# A nanobody against a DUF6924 domain-containing protein

The target is a DUF6924 domain-containing protein from Aliiroseovarius.

Target sequence: MEDTTPFVRTDFSDSSKWKALLEEVSTENEMGFRAFVEPISDSRFDSADPVDVAHEYADAVVVFVVDVHTIQTGEVLCLNGEAPTEQIRAKAKDLWVVENNLSIGNLLFDELVEQVGEDGVLQSLEL

Starting nanobody, numbered sequentially along the chain: QVQLVESGGGSVQAGGSLRLSCAASGVTDSIKIMGWFRQAPGKQREFVAAISSSGSITYYADSVKGRFTITRDNAKNTMYLQMDSLKPEDTAVYYCNAFTKVSGQRPSAYWGQGTQVTVSS

In silico complex, binder last:
């Protein structure tokens, strides 16, 4: 009985990209980490306001939205389930950082906000 | 179960250097990533740096890039944070953090008790 985080499609223009993003966030990286998500591809959410989407999942600590920006950039919208107007972006490869830390109660959403760059995107891996 | 113990904190003048250590014990083979967070009085806890167990993947907060270097010694199960060009704004309690992994599950997170770093002007 695995607890999962809503991963909600609001842009229906590119099903191949949606499927690729879902696969990427759900696949373990070289350290063995992945996001634990429930994919939701329901046409009632087409072009929906992400705050309204988050309100449908009020029990979730965080809600992920795959919108037109995500399709263009790979940056997933992450909404604070307690306060959905508080939002950050995260690249698909880094979504496990948001998902795992919030779901296990290790960090608060506001603490992840401290890790975003000037562009509002969670700071990423440097090699 | 993992236990983390920090050391190396102290007081230093601006421009100085310190090296923090975090020694891990317990089921250390399960650790996949270790890192440092810091918290100044009245502020949110913020990310500083992290390193994968292989040592090949590192992350740094923008505020510390070029000044701090994270490394690890797997033989000693110890992670290090070399802090150079220290500024008063680096004053904080520094916490060691580790994520352990069992395949198919979210990680478990472990924290040290913290070590004080004070940088005076």
């Amino acid at each position: 009985m695995e607890d999962t985080t809503p991963f909600v499609r609001t842009d229906f223009s590119d099903s191949s990209k949606w499927k690729a993003l879902l696969e990427e966030v759900s696949t373990e990286n070289e350290m063995g980490f992945r996001a634990f998500v429930e994919p939701i591809s329901d046409s009632r959410f087409d072009s929906a306001d992400p705050v309204d989407v988050a309100h449908e999942y009020a029990d979730a600590v965080v809600v992920f939205v795959v919108d037109v920006h995500t399709i263009q950039t790979g940056e997933v919208l992450c909404l604070n389930g307690e306060a959905p107007t508080e939002q950050i972006r995260a690249k698909a490869k880094d979504l496990w950082v948001v998902e795992n830390n919030l779901s296990i109660g290790n960090l608060l959403f506001d603490e992840l906000v401290e890790q975003v760059g000037e562009d509002g995107v969670l700071q990423s891996l440097e090699l | 179960q993992v236990q983390l113990v920090e050391s190396g904190g102290g007081s230093v003048q601006a421009g100085g250097s310190l090296r923090l250590s975090c020694a891990a014990s317990g089921v250390t083979d399960s650790i996949k990533i270790m890192g440092w967070f810091r918290q100044a009085p009245g502020k949110q806890r913020e990310f500083v740096a992290a390193i994968s167990s292989s040592g090949s993947i590192t992350y740094y907060a923008d505020s510390v890039k070029g000044r701090f270097t994270i490394t690890r010694d797997n033989a000693k199960n110890t992670m290090y944070l070399q802090m150079d060009s220290l500024k008063p704004e680096d004053t904080a309690v520094y916490y060691c953090n580790a994520f352990t992994k069992v395949s198919g599950q979210r990680p478990s997170a472990y924290w040290g008790q913290g070590t004080q770093v004070t940088v005076s002007s």

All structures and binding changes here are computational predictions, not measurements.

## CDR2 and the target's C-terminal tail

Adding I57S and Y59L to the binder's CDR2 should leave predicted binding about the same. I57 lies against target E30, M31 and L127, whereas the smaller S57 meets target L125 and L127 and hydrogen-bonds to the backbone of target E126. L59 keeps the tyrosine's contact with target L125 and trades target S124 for Q123. Gains and losses may cancel, and the starting design remains the running best.

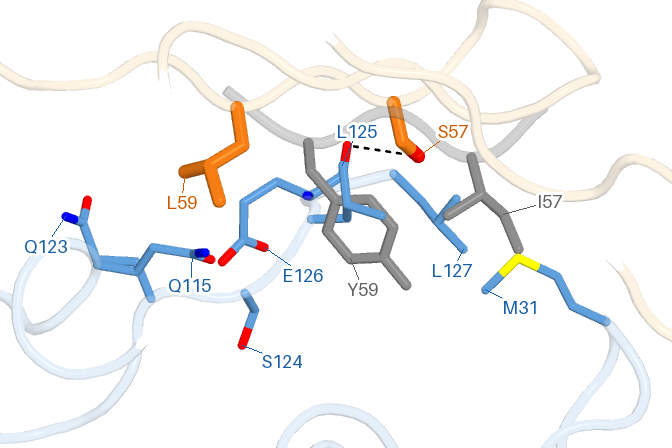
Y59L and I57S near target M31 and Q123 to L127, with old side chains gray, new ones orange and target residues blue. Only one of the repeated predictions is pictured each time, with dashes for its possible hydrogen bonds; the description keeps to bonds found in a majority of the models.

The mutant combining I57S and Y59L with K32E and Q105E is a stronger predicted binder than the running best. S57 again bonds to the backbone of target E126, and L59 spans target Q123 to L125. In CDR1, E32 keeps the lysine's contact with target F33 and adds target M31. In CDR3, position 105 only grazes target F36 either way. Since the CDR2 pair alone ties, the glutamates seem to tip the balance, though their shares cannot be separated. All four swaps carry forward.

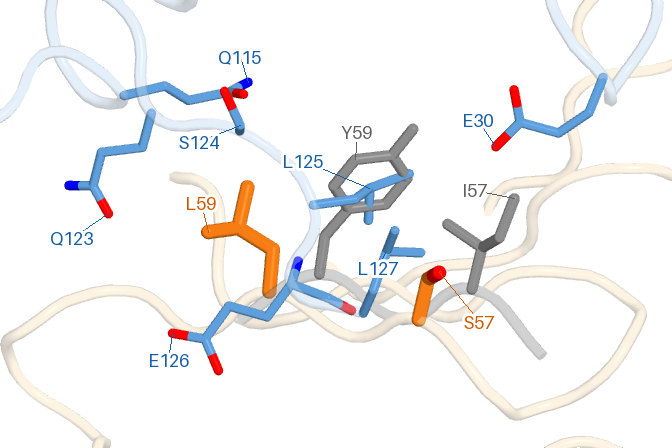
Y59L and I57S beside target E30 and Q123 to L127.

## CDR3 beside target F36

Against the running best, G104D with R106F loses heavily on predicted binding. G104 only brushes target R34 and F36, but R106 forms a salt bridge with target E99, hydrogen-bonds to the backbone of target D3, and rests against target F36, N100, S103 and I104. Phenylalanine can make neither polar bond, which may explain why the mutant has no reliable predicted placement. Both swaps are dropped.

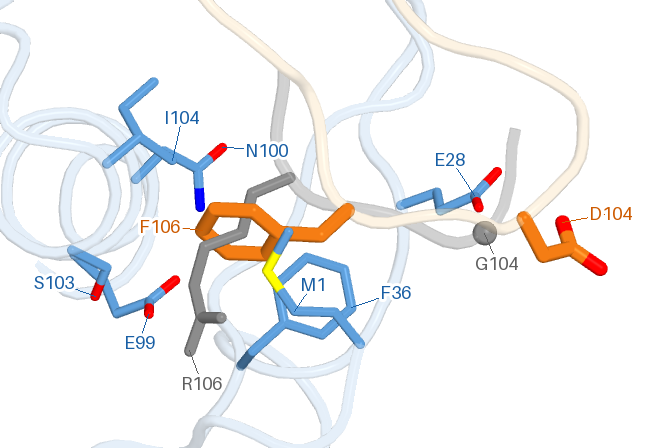
R106F and G104D near target F36, E99, N100, S103 and I104.

## CDR1 and CDR2 between target M31 and the tail

With I33L and S56G, predicted affinity rises. I33 touches target M31, F33 and W96, while L33, an isomer branched farther from the backbone, touches target L125 instead. Position 56 skims target E126 and L127 before and after. The contacts do not explain the gain, and neither swap is tested alone. This mutant becomes the running best.

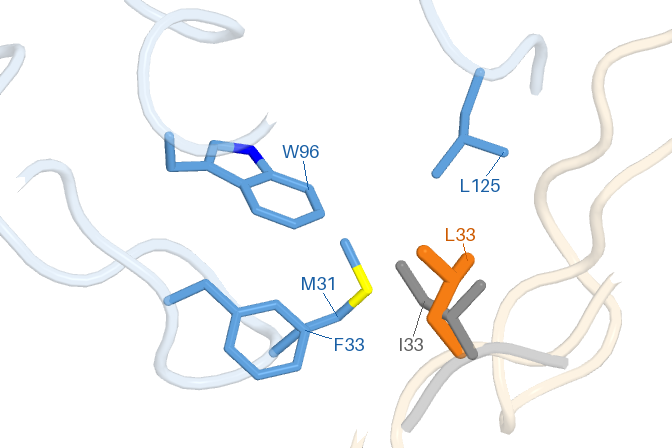
I33L among target M31, F33, W96 and L125.

Adding L59M and E105N should make little difference to predicted binding. Methionine covers target Q123 to L125 as leucine does, N105 stays at the fringe of target F36, and binder S57 loses contact with target L125. Position 59 appears to accept either nonpolar chain, and position 105 seems not to need its charge. The running best stands.

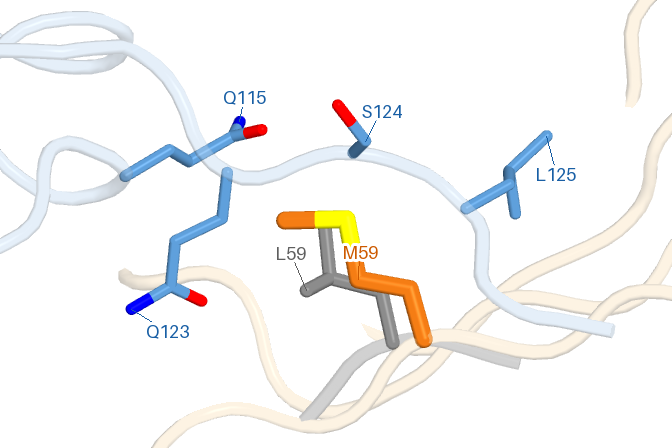
L59M beside target Q115, Q123, S124 and L125.

The mutant with E32K, L33F, L59Y and S108D is predicted to bind far more weakly than the running best. K32 loses target M31, and position 108 has no steady partner either way. Binder F33 adds contacts with target F33 and W96, and Y59 adds a hydrogen bond to target Q123. However, binder T58 loses its backbone hydrogen bond with target E126, S57 loses target L125, and framework Q44 loses target E111. The larger rings may shift the binder at the expense of these contacts. Nothing is kept.

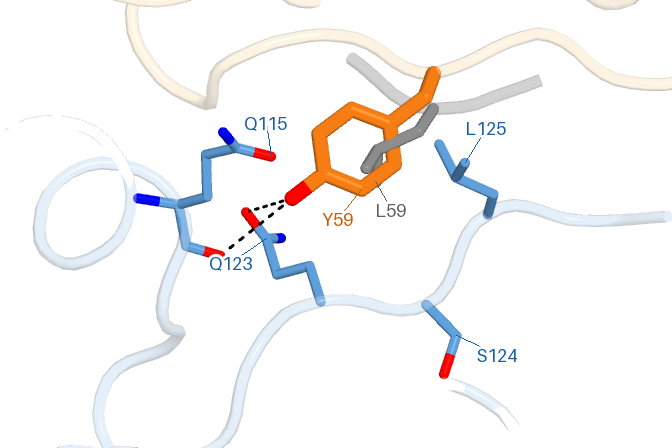
L59Y with target Q115, Q123, S124 and L125.

Against the running best, the set D29F, E32K, G56S and L59Y is predicted to lose on binding. Position 29 has no steady target contact, K32 gives up target M31, and S56 grazes only target L127. Y59 again bonds to target Q123, while binder F99 loses target I104. No single cause stands out, but that extra hydrogen bond is not enough to carry the set, which is discarded.

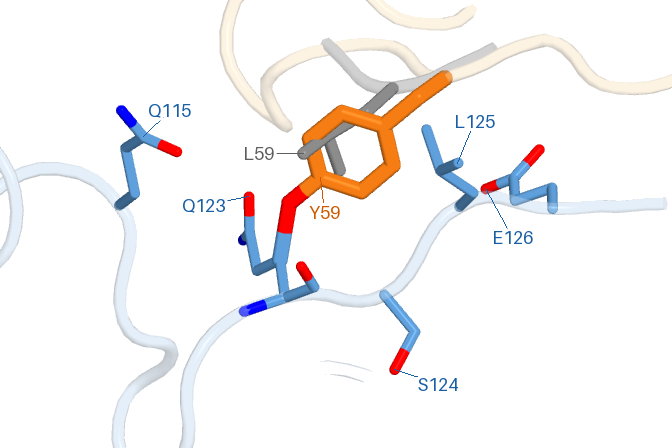
L59Y near target Q115 and Q123 to E126.

With E32K and E105T, predicted affinity holds about level. K32 retains target F33 but not M31, T105 brushes target E2 and F36, and binder K101 gains target F33. Lysine at 32 is therefore unlikely to explain the previous two losses by itself, and neither glutamate looks essential. The running best is unchanged.

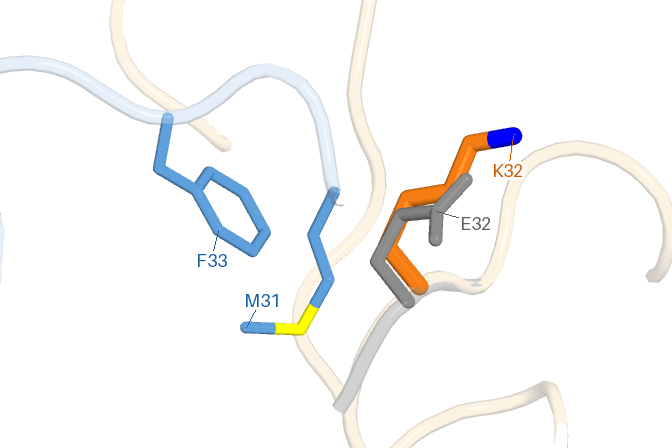
E32K beside target M31 and F33.

## CDR2 and CDR3 near target E126, E99 and W96

Adding G56H and R106G is expected to weaken binding greatly. Histidine adds bulk where G56 skims target E126 and L127. Glycine removes the whole side chain that links target D3 and E99 and lies against target F36 and I104, plausibly the larger cost. The mutant cannot be placed with confidence and is set aside.

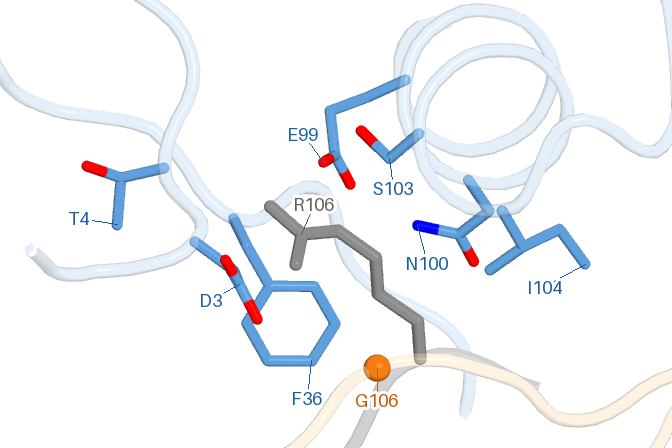
R106G near target D3, F36, E99 and I104.

The mutant carrying G56V, S57I, T58L and R106M is a much weaker predicted binder than the running best. The first three swaps put nonpolar bulk beside the target's tail, where S57 meets target L125 and T58 pairs its backbone with target E126. Methionine offers some of arginine's length but no charge for target E99. No dependable pose emerges, so either region could be responsible. None of these swaps is retained.

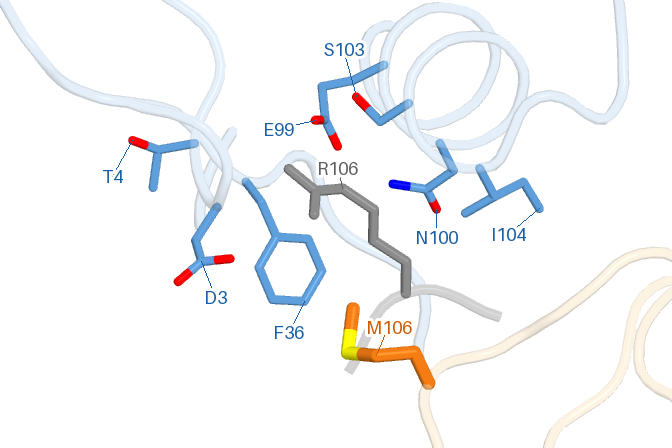
R106M, laid onto the earlier design's pose, near target D3, F36, E99 and I104.

Against the running best, F99L with S108D wins on predicted binding. In CDR3, F99 touches target F33, W96, N100, N101, I104 and N106, whereas L99 keeps only target W96. Neither serine nor aspartate at 108 has a steady partner. Leucine might fit more comfortably, but the contacts do not account for the gain, and the credit belongs to the pair. Both swaps join the running best.

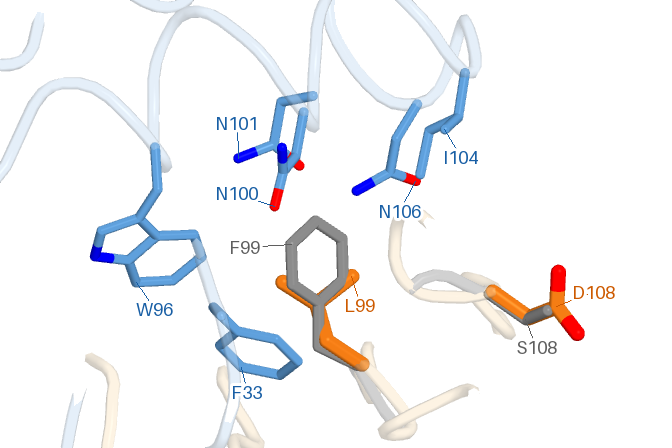
F99L and S108D with target F33, W96, N100, N101, I104 and N106.

With R106N and P107I, predicted affinity falls sharply. Asparagine is polar but short and neutral, so it cannot reproduce the salt bridge to target E99. P107 sits against target F33 and N100, and replacing its ring may also loosen CDR3. The model finds no trustworthy arrangement, and the pair is dropped.

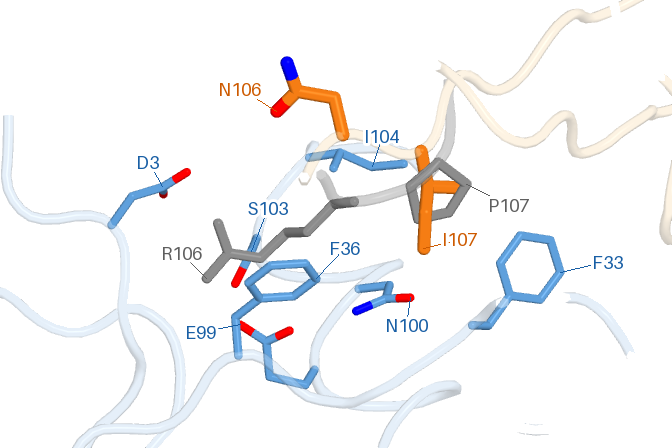
R106N and P107I, laid onto the earlier design's pose, near target D3, F33, E99 and N100.

Adding R106F and P107I is also expected to make binding much weaker. Again the position of the binder is uncertain. With I107 present, a large ring at 106 serves no better than a small amide, consistent with a need for arginine's charge and reach, although losing the proline could hurt both mutants. The running best stays.

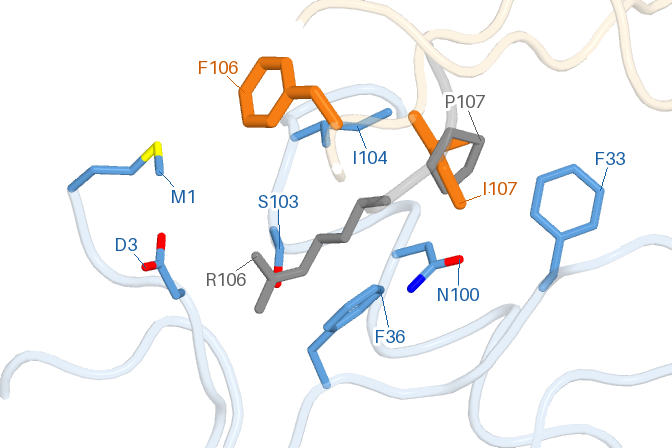
R106F and P107I near target D3, F33, F36, N100 and I104.

## The loops around target E28 to F33

The mutant with S53R, S57R, L59Y and L99I is expected to bind far less tightly than the running best. R53 finds no steady partner. R57 forms a salt bridge with target E30, where serine only skims the tail. Y59 keeps target L125 but loses target Q123 and S124, and I99 exchanges target W96 for F33. Binder L33 also loses target L125, and Q44 loses target E111 and its bond to the backbone of target D110. These scattered losses seem to outweigh the new salt bridge, and the set is discarded.

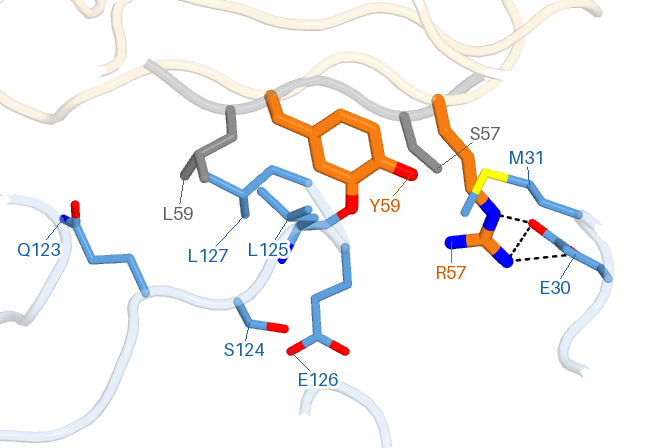
L59Y and S57R near target E30, M31 and Q123 to L127.

Against the running best, K101M with R106L is predicted to lose by a wide margin. K101 touches target G32 and forms a salt bridge with target E28, so these neutral replacements remove the CDR3 partners of both target E28 and E99. That could explain the lack of a convincing pose, though the lysine's own share is unknown. Neither swap is kept.

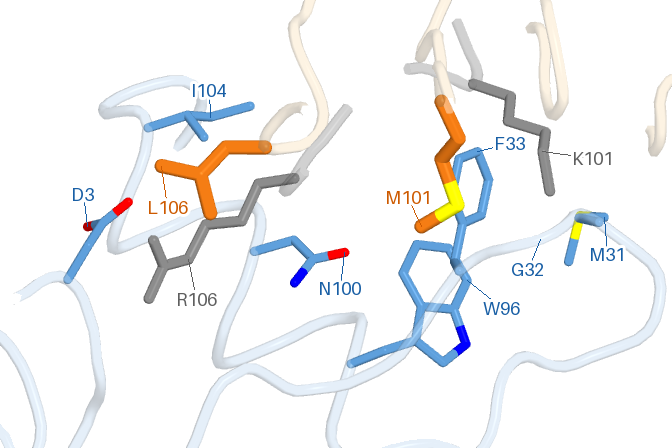
R106L and K101M, laid onto the earlier design's pose, near target D3, G32, F33, N100 and I104.

With E32R, L33F, S57I and L59Y, predicted affinity drops steeply. R32 still touches target M31 and F33. Binder F33 meets target M31 and L125, as L33 does in the current running best. I57 grazes target E30 and L127, and Y59 adds its bond to target Q123. The contacts leave the loss unexplained, although rings at both 33 and 59 also appear in an earlier large loss. The running best holds.

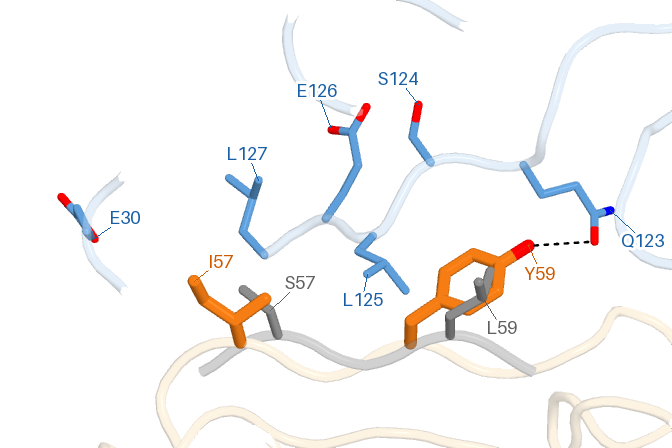
L59Y and S57I beside target E30 and Q123 to L127.

Adding L33S and G104P should greatly weaken predicted binding. The small, polar S33 loses target L125 and only brushes target M31 and F33, probably leaving this nonpolar patch poorly filled. P104 remains marginal to target R34 and F36, but could constrain the loop where glycine lets it bend. Binder Q44 also loses its bond to the backbone of target D110. Both swaps are dropped.

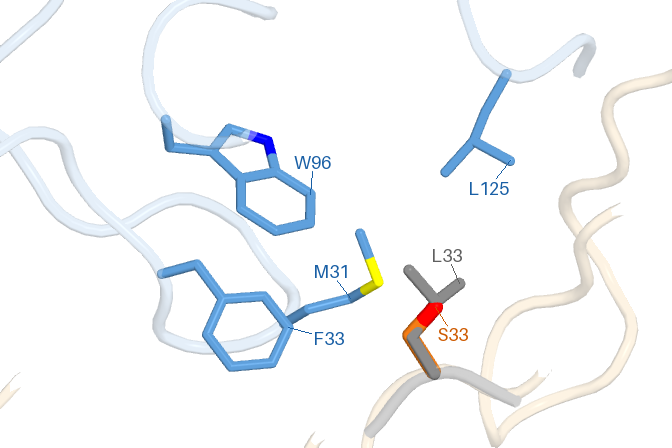
L33S among target M31, F33, W96 and L125.

The mutant with D29S, L33F, S54D and L99F is a far weaker predicted binder than the running best. Positions 29 and 54 have no steady contacts before or after. Binder F33 adds target F33 and W96, and F99 adds target N100, N101 and I104. Meanwhile, E32 loses target M31 and Q44 loses target D110. Two rings beside target W96 may crowd the site and displace other contacts. The mutant is not kept.

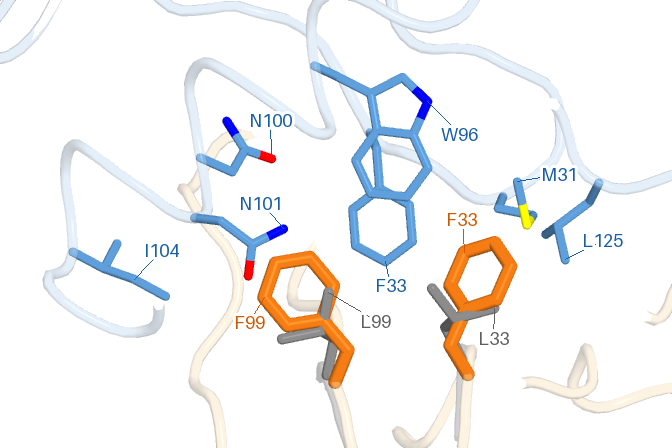
L99F and L33F among target M31, F33, W96, N100, N101, I104 and L125.

## What this target wants

The best design overall carries K32E, I33L, S56G, I57S, Y59L, F99L, Q105E and S108D. It is predicted to bind far better than the start, with a confidently modelled interface.

Final sequence: QVQLVESGGGSVQAGGSLRLSCAASGVTDSIELMGWFRQAPGKQREFVAAISSSGGSTLYADSVKGRFTITRDNAKNTMYLQMDSLKPEDTAVYYCNALTKVSGERPDAYWGQGTQVTVSS

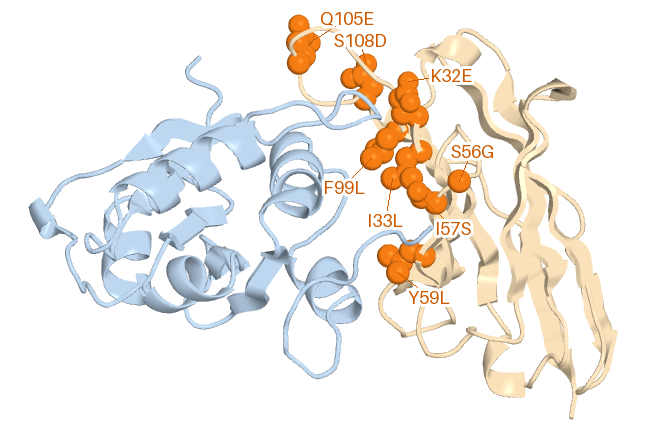
The final complex, with the target pale blue, the binder pale orange and side chains that differ from the start as orange spheres.

The predictions most consistently favor keeping binder R106, whose long, positively charged side chain links target E99 and the backbone of target D3. Every mutant replacing it loses heavily, although each carries another swap too. They also support retaining K101 opposite target E28 and P107 against target F33 and N100, but these are only ever changed alongside R106.

At the nonpolar contacts, the predictions favor medium-sized side chains: leucine at 33 against target M31 and L125, leucine at 99 against target W96, and leucine or methionine at 59 along target Q123 to L125. Small residues at 56 and 57 accompany the backbone pairing of T58 with target E126. Positions 32 and 105 appear more tolerant.

The unchanged framework supplies further modelled contacts. Q44 and R45 provide polar partners for target D110, E111 and E114, while aromatic F37, F47 and W111 meet target L107, Q115 and N106.

With the caution that swaps always come in groups, the predictions argue against removing the positive charges of CDR3, placing phenylalanine or serine at 33, and combining tyrosine at 59 with more bulk nearby. On this target, gaining contacts is a poor guide to predicted affinity, especially when established ones are lost elsewhere.